# Reading an antibody interface, one candidate at a time

A lone tryptophan stands out in a site of helices, strands and loops on the UPF0102 protein SAMN02745702_00354 from Desulfovibrionales, the target of this antibody Fv. All structures and binding effects here are computed, not measured.

Target sequence: MSAWHVSLGKKGEDLAASYLQTSGFTIESRNWHCPSGELDIVCSQGDLMVFVEVKTRTQGPMSDPRAAVNRGKRARLSRAASEYLSSHEAWCRDCRFDVISIVVPKKGGKPQLEHIENAFQLMTAPGSCAWQPW

Starting heavy and light chains: VH: QVQLLESGGGLVQPGRSLRLSCAASGFEFDYYQMHWVRQPPGKGLEWVSGSDELISKRVYADSVKGRFTISRDSAKNSLHLQMNSLRVEDTALYYCAKVSPNVKVGVPFGIYFDIWGQGTMVTVSS VL: AIRMTQSPSSLSASVGDRVTITCRASQSINKRLNWYQQKPGKAPNLLIYAASSLESGVPSRFSGSGSGTDFTLTISSLQPEDFATYYCQQNLGYSWTFGGGTKVEIK

Predicted structure:
């Protein structure tokens, strides 16, 4: 990956965070790490906790945004989300996973952002208190 | 090096139209929200309209909705405000303003107008 | 739209005075509140964002506090360059309303 592509990924996460803030979400955490994985953005709206995966790409043959988070990735995100909830004592909050897809044009022109709410179900961790899959 | 330069103001009669322009330079124009804010002489700031091209969103204050249209020309890096059916109460100094580049780490609500132009004066009188 | 009520509308103070300006939102906006300073003939400049975070280059005599509906801007020791008009501004959503302003004048 060139330095330009690394910068594009950071740019996309910043755009997603700005979009979420403007849309009424509160940003709780960004780039949160644990041994089980990483969460791009953790945000909330009222009592709802939302885990957001950000996908940034240059314009070209586009993969389906839903396909960008395969089963293996969903499992890792679910484990990371469970660890986040545990470490922040947020066990019984309603949660969901969203995907934000950002396409940046190669030459002049405007970027496009798509926010896919409820993009996939959280895989329930064993022993979770009152956790609901949605 | 980030600059915003408004133009297109002037003296017009009620009921007429005017088109304001804001030339932008020094940043990736289509990546940021851009807004119009006005200030009537001797009075406070009033938000007028905003544009977020990332999601194709355009919003307007109730006082101007249906009369004003915000738009962008990405090829020229310019923001525009088409003002139709002008009224005396639209008399103001019109600023264009850029929203800050992103949310800072550890500060979840850090969105504000970081760059303003010098303004262009619109006077609506008979 | 969220109404922002700012008080006082004007005040007179001497250099060295502690100045307090308040801003009230018509509904909870959490910490989505900015403070701007405007000098005559100039565009506004950001002082405080996120209710209490000081923008780079702004003197430490400025501070902000509050959350929800009630917010305060404080100038701990007024300086000659602080005579200006101050505005609060909410940024919940896309309709970004301003308070009516507080003009700080020399006594």
């Amino acid at each position: 990956m060139s330095a330009w592509h690394v910068s594009l990924g950071k740019k996309g996460e910043d755009l997603a965070a700005s979009y979420l803030q403007t849309s009424g979400f509160t940003i709780e955490s960004r780039n949160w790490h644990c041994p089980s994985g990483e969460l791009d953005i953790v945000c909330s709206q009222g009592d709802l906790m939302v885990f957001v995966e950000v996908k940034t790409r240059t314009q070209g043959p586009m993969s389906d945004p839903r396909a960008a988070v395969n089963r293996g990735k969903r499992a890792r995100l679910s484990r990371a989300a469970s660890e986040y909830l545990s470490s922040h004592e947020a066990w019984c909050r309603d949660c969901r996973f969203d995907v934000i897809s950002i396409v940046v044009p190669k030459k002049g022109g405007k970027p496009q952002l798509e926010h896919i709410e409820n993009a996939f179900q959280l895989m329930t961790a064993p022993g979770s208190c009152a956790w609901q899959p949605w | 090096q980030v600059q915003l330069l408004e133009s297109g103001g002037g003296l017009v009669q009620p009921g007429r139209s005017l088109r304001l322009s804001c030339a932008a330079s020094g940043f990736e124009f289509d990546y940021y929200q851009m807004h119009w804010v006005r200030q009537p002489p001797g009075k406070g700031l009033e938000w007028v309209s905003g544009s977020d091209e990332l999601i194709s969103k355009r919003v307007y204050a109730d006082s101007v909705k249906g009369r004003f249209t915000i738009s962008r020309d990405s090829a020229k890096n310019s923001l525009h405000l088409q003002m139709n059916s002008l009224r005396v109460e639209d008399t103001a100094l019109y600023y264009c303003a850029k929203v800050s580049p992103n949310v800072k780490v550890g500060v979840p609500f850090g969105i504000y107008f970081d760059i303003w132009g010098q303004g262009t004066m619109v006077t609506v009188s008979s | 739209a969220i109404r922002m009520t700012q008080s006082p509308s004007s005040l007179s103070a001497s250099v060295g005075d502690r100045v307090t300006i308040t801003c009230r939102a018509s509904q909870s906006i959490n910490k989505r509140l900015n403070w701007y300073q405007q000098k005559p003939g100039k565009a506004p400049n950001l002082l405080i964002y996120a209710a209490s975070s000081l923008e780079s280059g702004v003197p430490s005599r400025f501070s902000g506090s509050g959350s929800g509906t009630d917010f305060t801007l404080t100038i701990s020791s007024l300086q000659p360059e602080d005579f200006a008009t101050y505005y609060c501004q909410q940024n919940l959503g896309y309709s970004w309303t301003f308070g009516g302003g507080t003009k700080v004048e020399i006594k």

Numbering runs sequentially along each chain. Antibody residues are marked heavy or light, and all others belong to the target. Each candidate is built on and compared with the working design, the best so far.

## Candidate 1

Q: Is heavy I55V with heavy P108N predicted to bind less well than the starting design?

A: No, much better binding is predicted, and this becomes the working design. In CDR-H2, the smaller heavy V55 keeps isoleucine's contacts with target Y19 and L113. In CDR-H3, heavy P108 grazed Q21 and I27, whereas asparagine finds no steady partner, and heavy V103 loses its contacts with A17, Q21 and R30. None of this explains the gain.

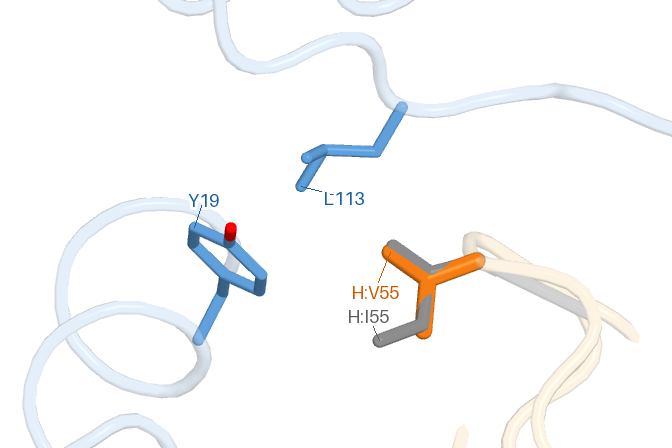
Heavy I55V beside target Y19 and L113, with the old side chain gray, the new one orange and target residues blue. The close-ups each come from a single predicted structure, whose polar contacts are dashed; the text follows the consensus of the predictions, so the two can differ.

## Candidate 2

Q: How does heavy K104D with heavy V105P stack up against the working design?

A: Ahead of it, by prediction, so both are kept. Neither CDR-H3 position had a steady contact. Now the proline rests against target R30 and the aspartate brushes it. Negative charge may suit that arginine, and proline may stiffen the loop, but their contributions cannot be separated.

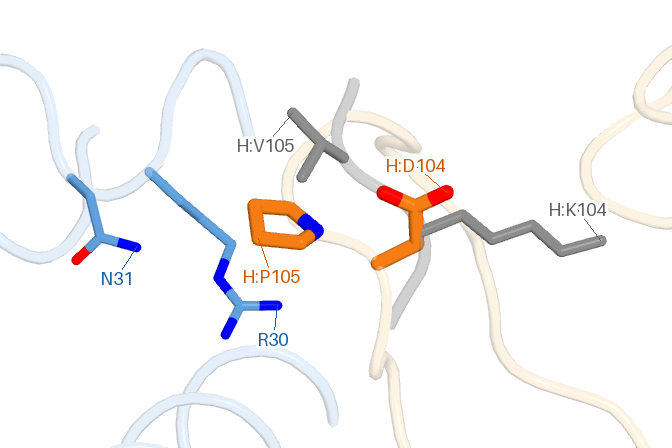
Heavy K104D and V105P near target R30 and N31.

## Candidate 3

Q: Does heavy V99L with heavy Y112F gain or lose affinity in the model?

A: It loses predicted affinity and is dropped. Both CDR-H3 positions lacked steady target contacts, and the leucine now only skims T22. The cost may lie within the antibody, since the contacts do not account for it.

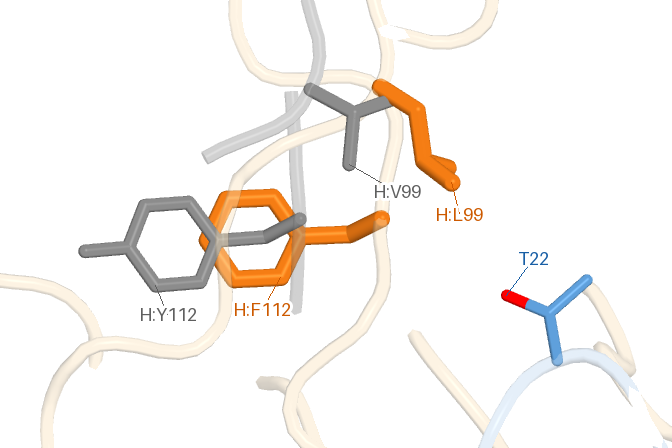
Heavy V99L and Y112F with target T22.

## Candidate 4

Q: Is heavy V99L with heavy V103T expected to hold the target more tightly?

A: Seemingly not; its modelled grip loosens, and the pair is discarded. Heavy L99 makes no lasting contact. The more polar heavy T103 stays against target D14, but its backbone hydrogen bond moves from K10 to R30. Heavy I111 also leaves S18 and light N30 loses its bond to T26, which may contribute.

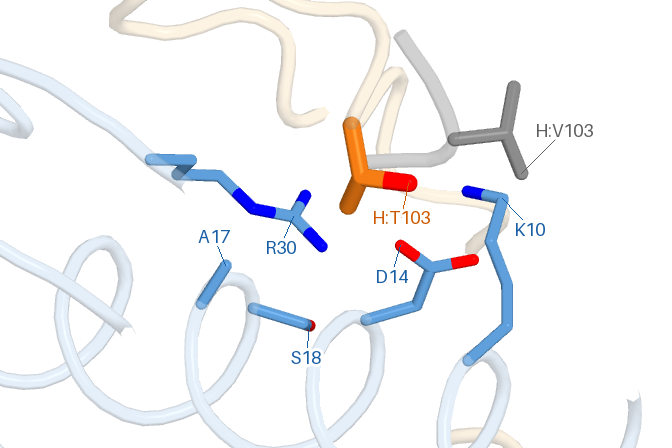
Heavy V103T among target K10, D14, A17, S18 and R30.

## Candidate 5

Q: Would heavy V99L with heavy I111V tighten or loosen the modelled grip?

A: Loosen it greatly, the prediction says, so neither is kept. In CDR-H3, heavy I111 lay against target S18 and Q21, while the shorter valine reaches only Q21. Heavy L99 just grazes T22, and light G93 loses its backbone hydrogen bond to that residue.

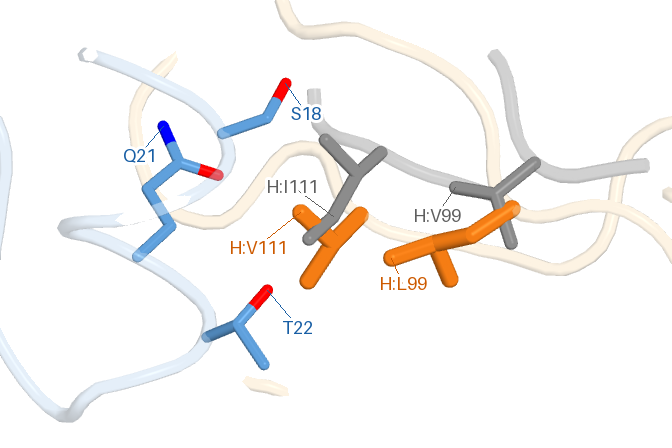
Heavy I111V and V99L near target S18, Q21 and T22.

## Candidate 6

Q: I'm curious: is light L92R predicted to leave the target more firmly bound?

A: No, far less firmly in the model, and leucine stays. This CDR-L3 leucine only brushed target T22 and G24, and arginine finds no steady partner. So small a contact change leaves the large loss unexplained.

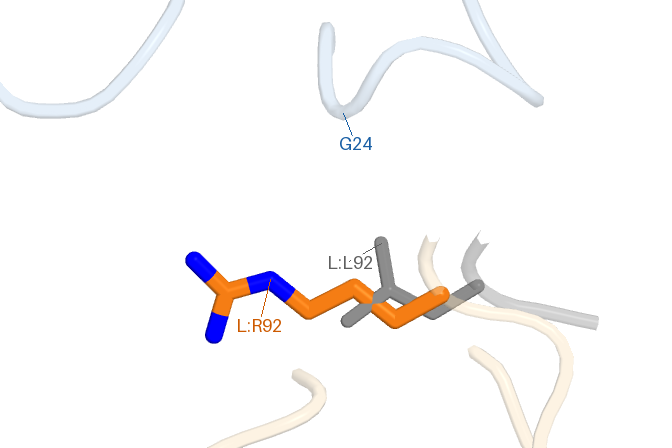
Light L92R near target G24.

## Candidate 7

Q: Would heavy Y31H with light R32P be expected to bind less well?

A: Yes, much weaker binding is predicted, and both are dropped. In CDR-H1, heavy Y31 lay against target W4, L15 and P111. In CDR-L1, light R32 hydrogen-bonded to the backbone of Q21, G24 and F25, which proline cannot imitate. The variant has no reliable placement, so its new contacts are unknown.

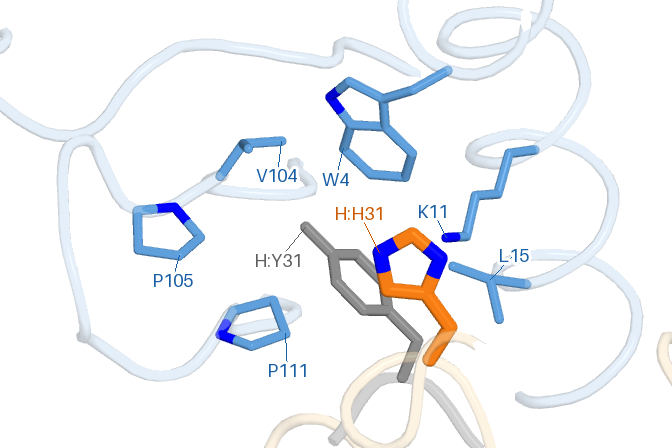
Heavy Y31H, laid onto the earlier design's pose, near target W4, L15 and P111.

## Candidate 8

Q: How does heavy L54I with light R32D stack up?

A: Far behind on predicted binding, so it is set aside. In CDR-H2, heavy L54 nestled among target L15, P111, Q112 and L113, bonding backbone to backbone with L113. Isoleucine branches differently, and aspartate cannot donate the hydrogen bonds of light R32. Either could explain why no dependable binding arrangement emerges.

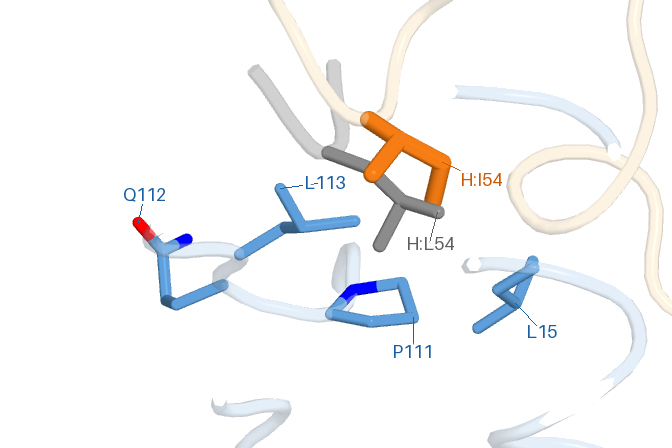
Heavy L54I among target L15, P111, Q112 and L113.

## Candidate 9

Q: Is heavy I111V alone predicted to gain or lose affinity?

A: It loses computed affinity, and isoleucine stays. Valine again keeps target Q21 but misses S18, suggesting that reach matters. The loss is milder than in candidate 5, so heavy V99L probably added harm there.

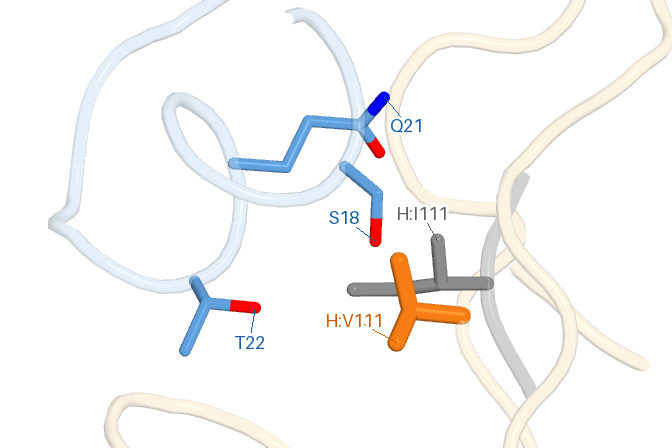
Heavy I111V beside target S18, Q21 and T22.

## Candidate 10

Q: Does light G93E hold the target more tightly in the model?

A: Seemingly not; its predicted grip loosens sharply, and glycine stays. This CDR-L3 glycine bonded backbone to backbone with target T22. Glutamate loses that bond, and although heavy I111 and light W96 now touch T22, light R32 loses its bond to G24. The close approach may leave little room for a side chain.

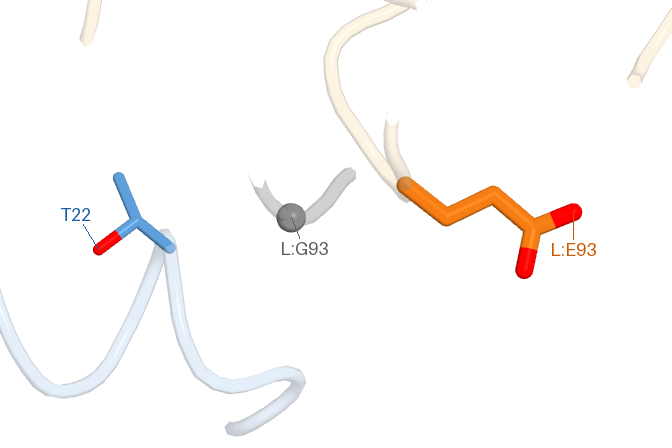
Light G93E beside target T22.

## Candidate 11

Q: Would heavy P101Y with light G93S tighten or loosen the computed grip?

A: Loosen it considerably, by prediction, and neither is retained. In CDR-H3, heavy P101 rested on target D14, while light G93 bonded to T22. Both replacements add bulk and may reshape their loops, but the complex is too uncertain to show how.

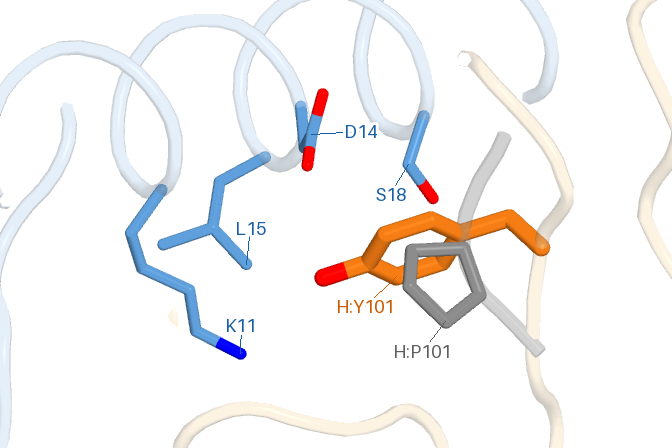
Heavy P101Y among target K11, D14, L15 and S18.

## Candidate 12

Q: Is heavy D30I with heavy F109D expected to leave the target more firmly bound?

A: No, far less firmly as modelled, so both are discarded. In CDR-H1, heavy D30 touched target K110 and P111, and in CDR-H3, heavy F109 leaned on T26. One substitution removes negative charge beside a lysine, and the other trades an aromatic ring for a charge. No trustworthy placement results, and either could be responsible.

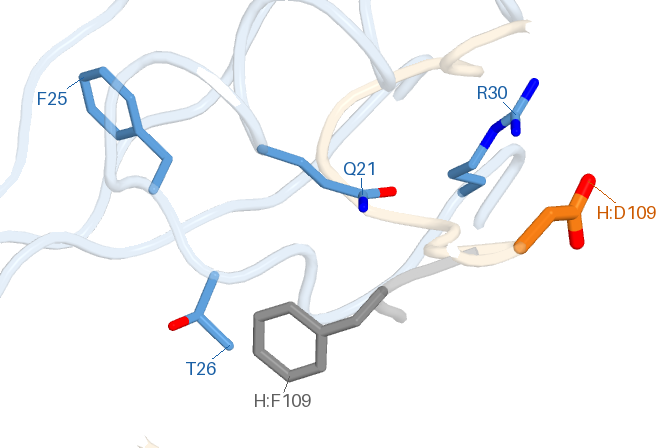
Heavy F109D, laid onto the earlier design's pose, near target Q21, F25, T26 and R30.

## Candidate 13

Q: Is heavy E53Y predicted to bind less well?

A: Yes, far weaker binding is expected, and glutamate stays. In CDR-H2, heavy E53 formed a salt bridge with target K110. Bulky, neutral tyrosine cannot replace it, and the antibody's position becomes uncertain. Since this substitution acts alone, the charge pair probably matters.

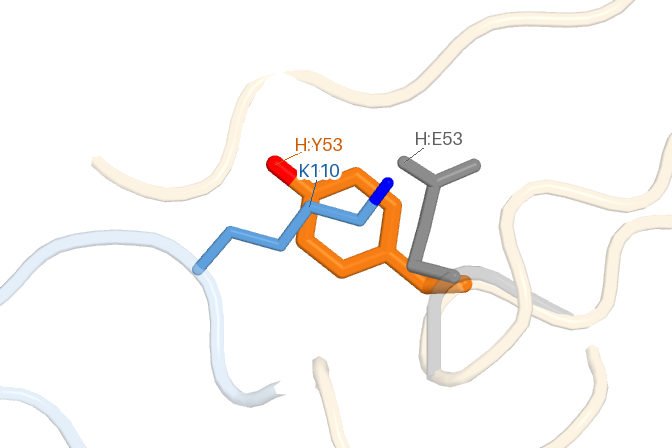
Heavy E53Y beside target K110.

## Candidate 14

Q: How does heavy N102K with heavy N108L stack up?

A: Behind in the prediction, so it is dropped. In CDR-H3, the backbone of heavy N102 hydrogen-bonded to target S18 and R30, while heavy N108 touched I27 and bonded to its backbone. Neither replacement keeps a steady contact. Lysine may be unwelcome near the positive R30, though it is not tested alone.

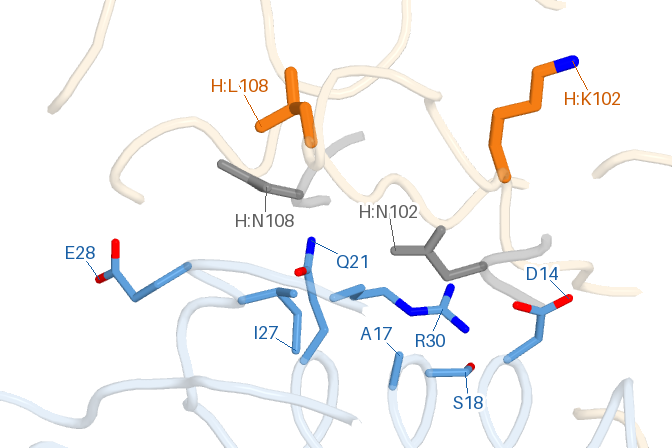
Heavy N102K and N108L near target S18, I27 and R30.

## Candidate 15

Q: Does heavy N108P gain or lose affinity in the model?

A: It gains predicted affinity and becomes the working design. Restoring the original proline gives up asparagine's contact and hydrogen bond with target I27. However, the backbone of heavy D104 now bonds to R30, and heavy F109 settles against that arginine too. Proline may help by shaping the loop for its neighbours.

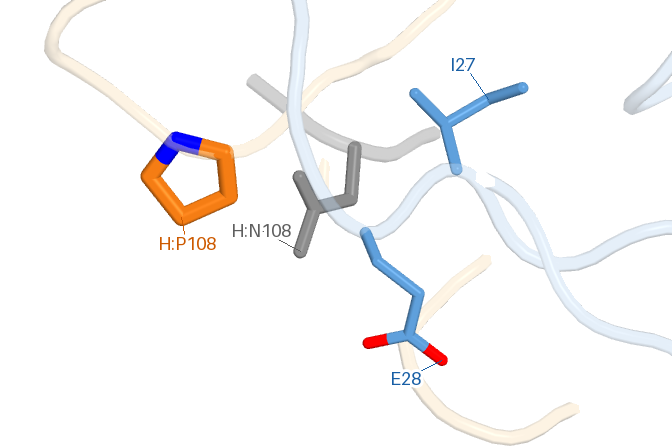
Heavy N108P near target I27 and E28.

## Candidate 16

Q: Is heavy F109Y with heavy I111T predicted to hold the target more tightly?

A: Seemingly not; its computed grip is much looser, and neither is kept. Heavy F109 spanned target A17, S18, Q21, I27 and R30, but tyrosine instead touches and hydrogen-bonds to T26. Heavy T111 leaves S18 and merely skims Q21 and T22 as the antibody shifts. Added hydroxyls may fit this patch poorly.

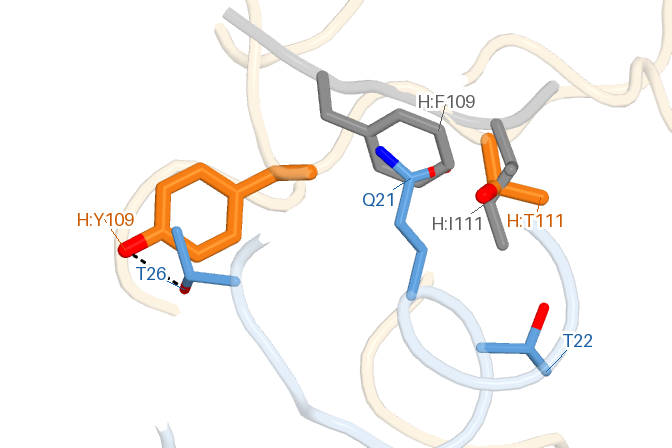
Heavy F109Y and I111T near target Q21, T22 and T26, with the old binder laid onto the new pose.

## Candidate 17

Q: Would heavy I111V with light L92R tighten or loosen the predicted grip?

A: Loosen it markedly, the model suggests, so both are dropped. Heavy V111 trades target S18 for T22, and light position 92 lacks a steady contact before and after. Each substitution was also unfavorable alone on an earlier working design.

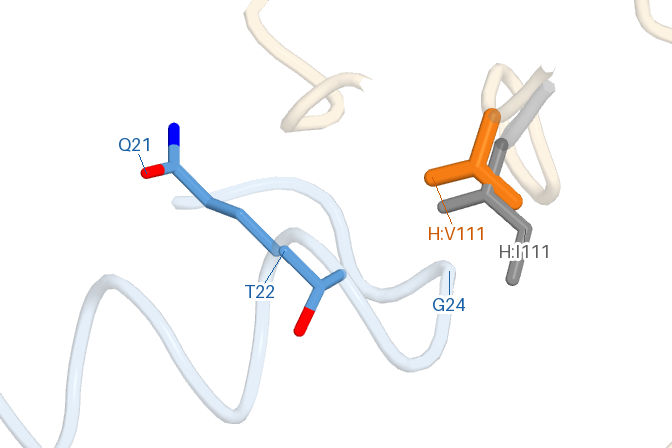
Heavy I111V near target Q21, T22 and G24, with the old binder laid onto the new pose.

## What this target wants

Candidate 15 is the best overall. It carries heavy I55V, K104D and V105P, has a confidently modelled interface, and is predicted to bind far better than the starting design.

Final sequences: VH: QVQLLESGGGLVQPGRSLRLSCAASGFEFDYYQMHWVRQPPGKGLEWVSGSDELVSKRVYADSVKGRFTISRDSAKNSLHLQMNSLRVEDTALYYCAKVSPNVDPGVPFGIYFDIWGQGTMVTVSS VL: AIRMTQSPSSLSASVGDRVTITCRASQSINKRLNWYQQKPGKAPNLLIYAASSLESGVPSRFSGSGSGTDFTLTISSLQPEDFATYYCQQNLGYSWTFGGGTKVEIK

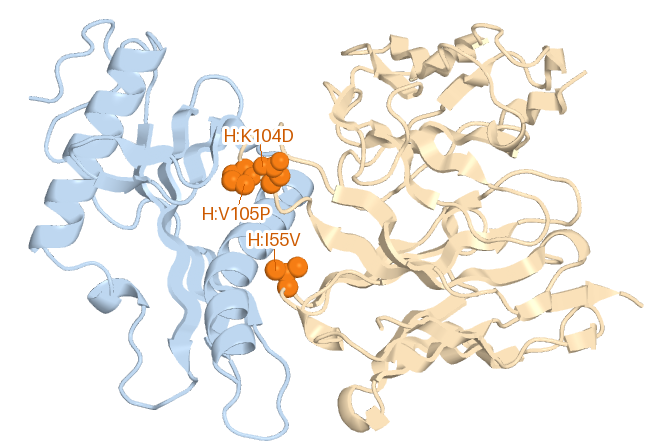
The final complex, with the target pale blue, the binder pale orange and side chains that differ from the start as orange spheres.

The predictions favor a CDR-H3 gathered around target R30, with hydrogen bonds from heavy N102 and the backbone of heavy D104, contact from heavy P105 and F109, and proline at heavy 108. Heavy I111 appears to need its length to reach S18.

Elsewhere, the favored design sets hydrophobic heavy L54 and V55 against target L113, and aromatic heavy Y31 and Y32 against L15. Acidic heavy E28 and E53 pair with K11 and K110, while heavy Q33 bonds to T22 and light R32 to the backbone of F25. Several of these were never varied alone, so their individual worth is uncertain.

The predictions disfavor tyrosine at heavy 53, a shorter side chain at heavy 111, arginine at light 92 and replacing light G93. Every candidate carrying heavy V99L or replacing light R32 also falls behind, though always alongside another substitution.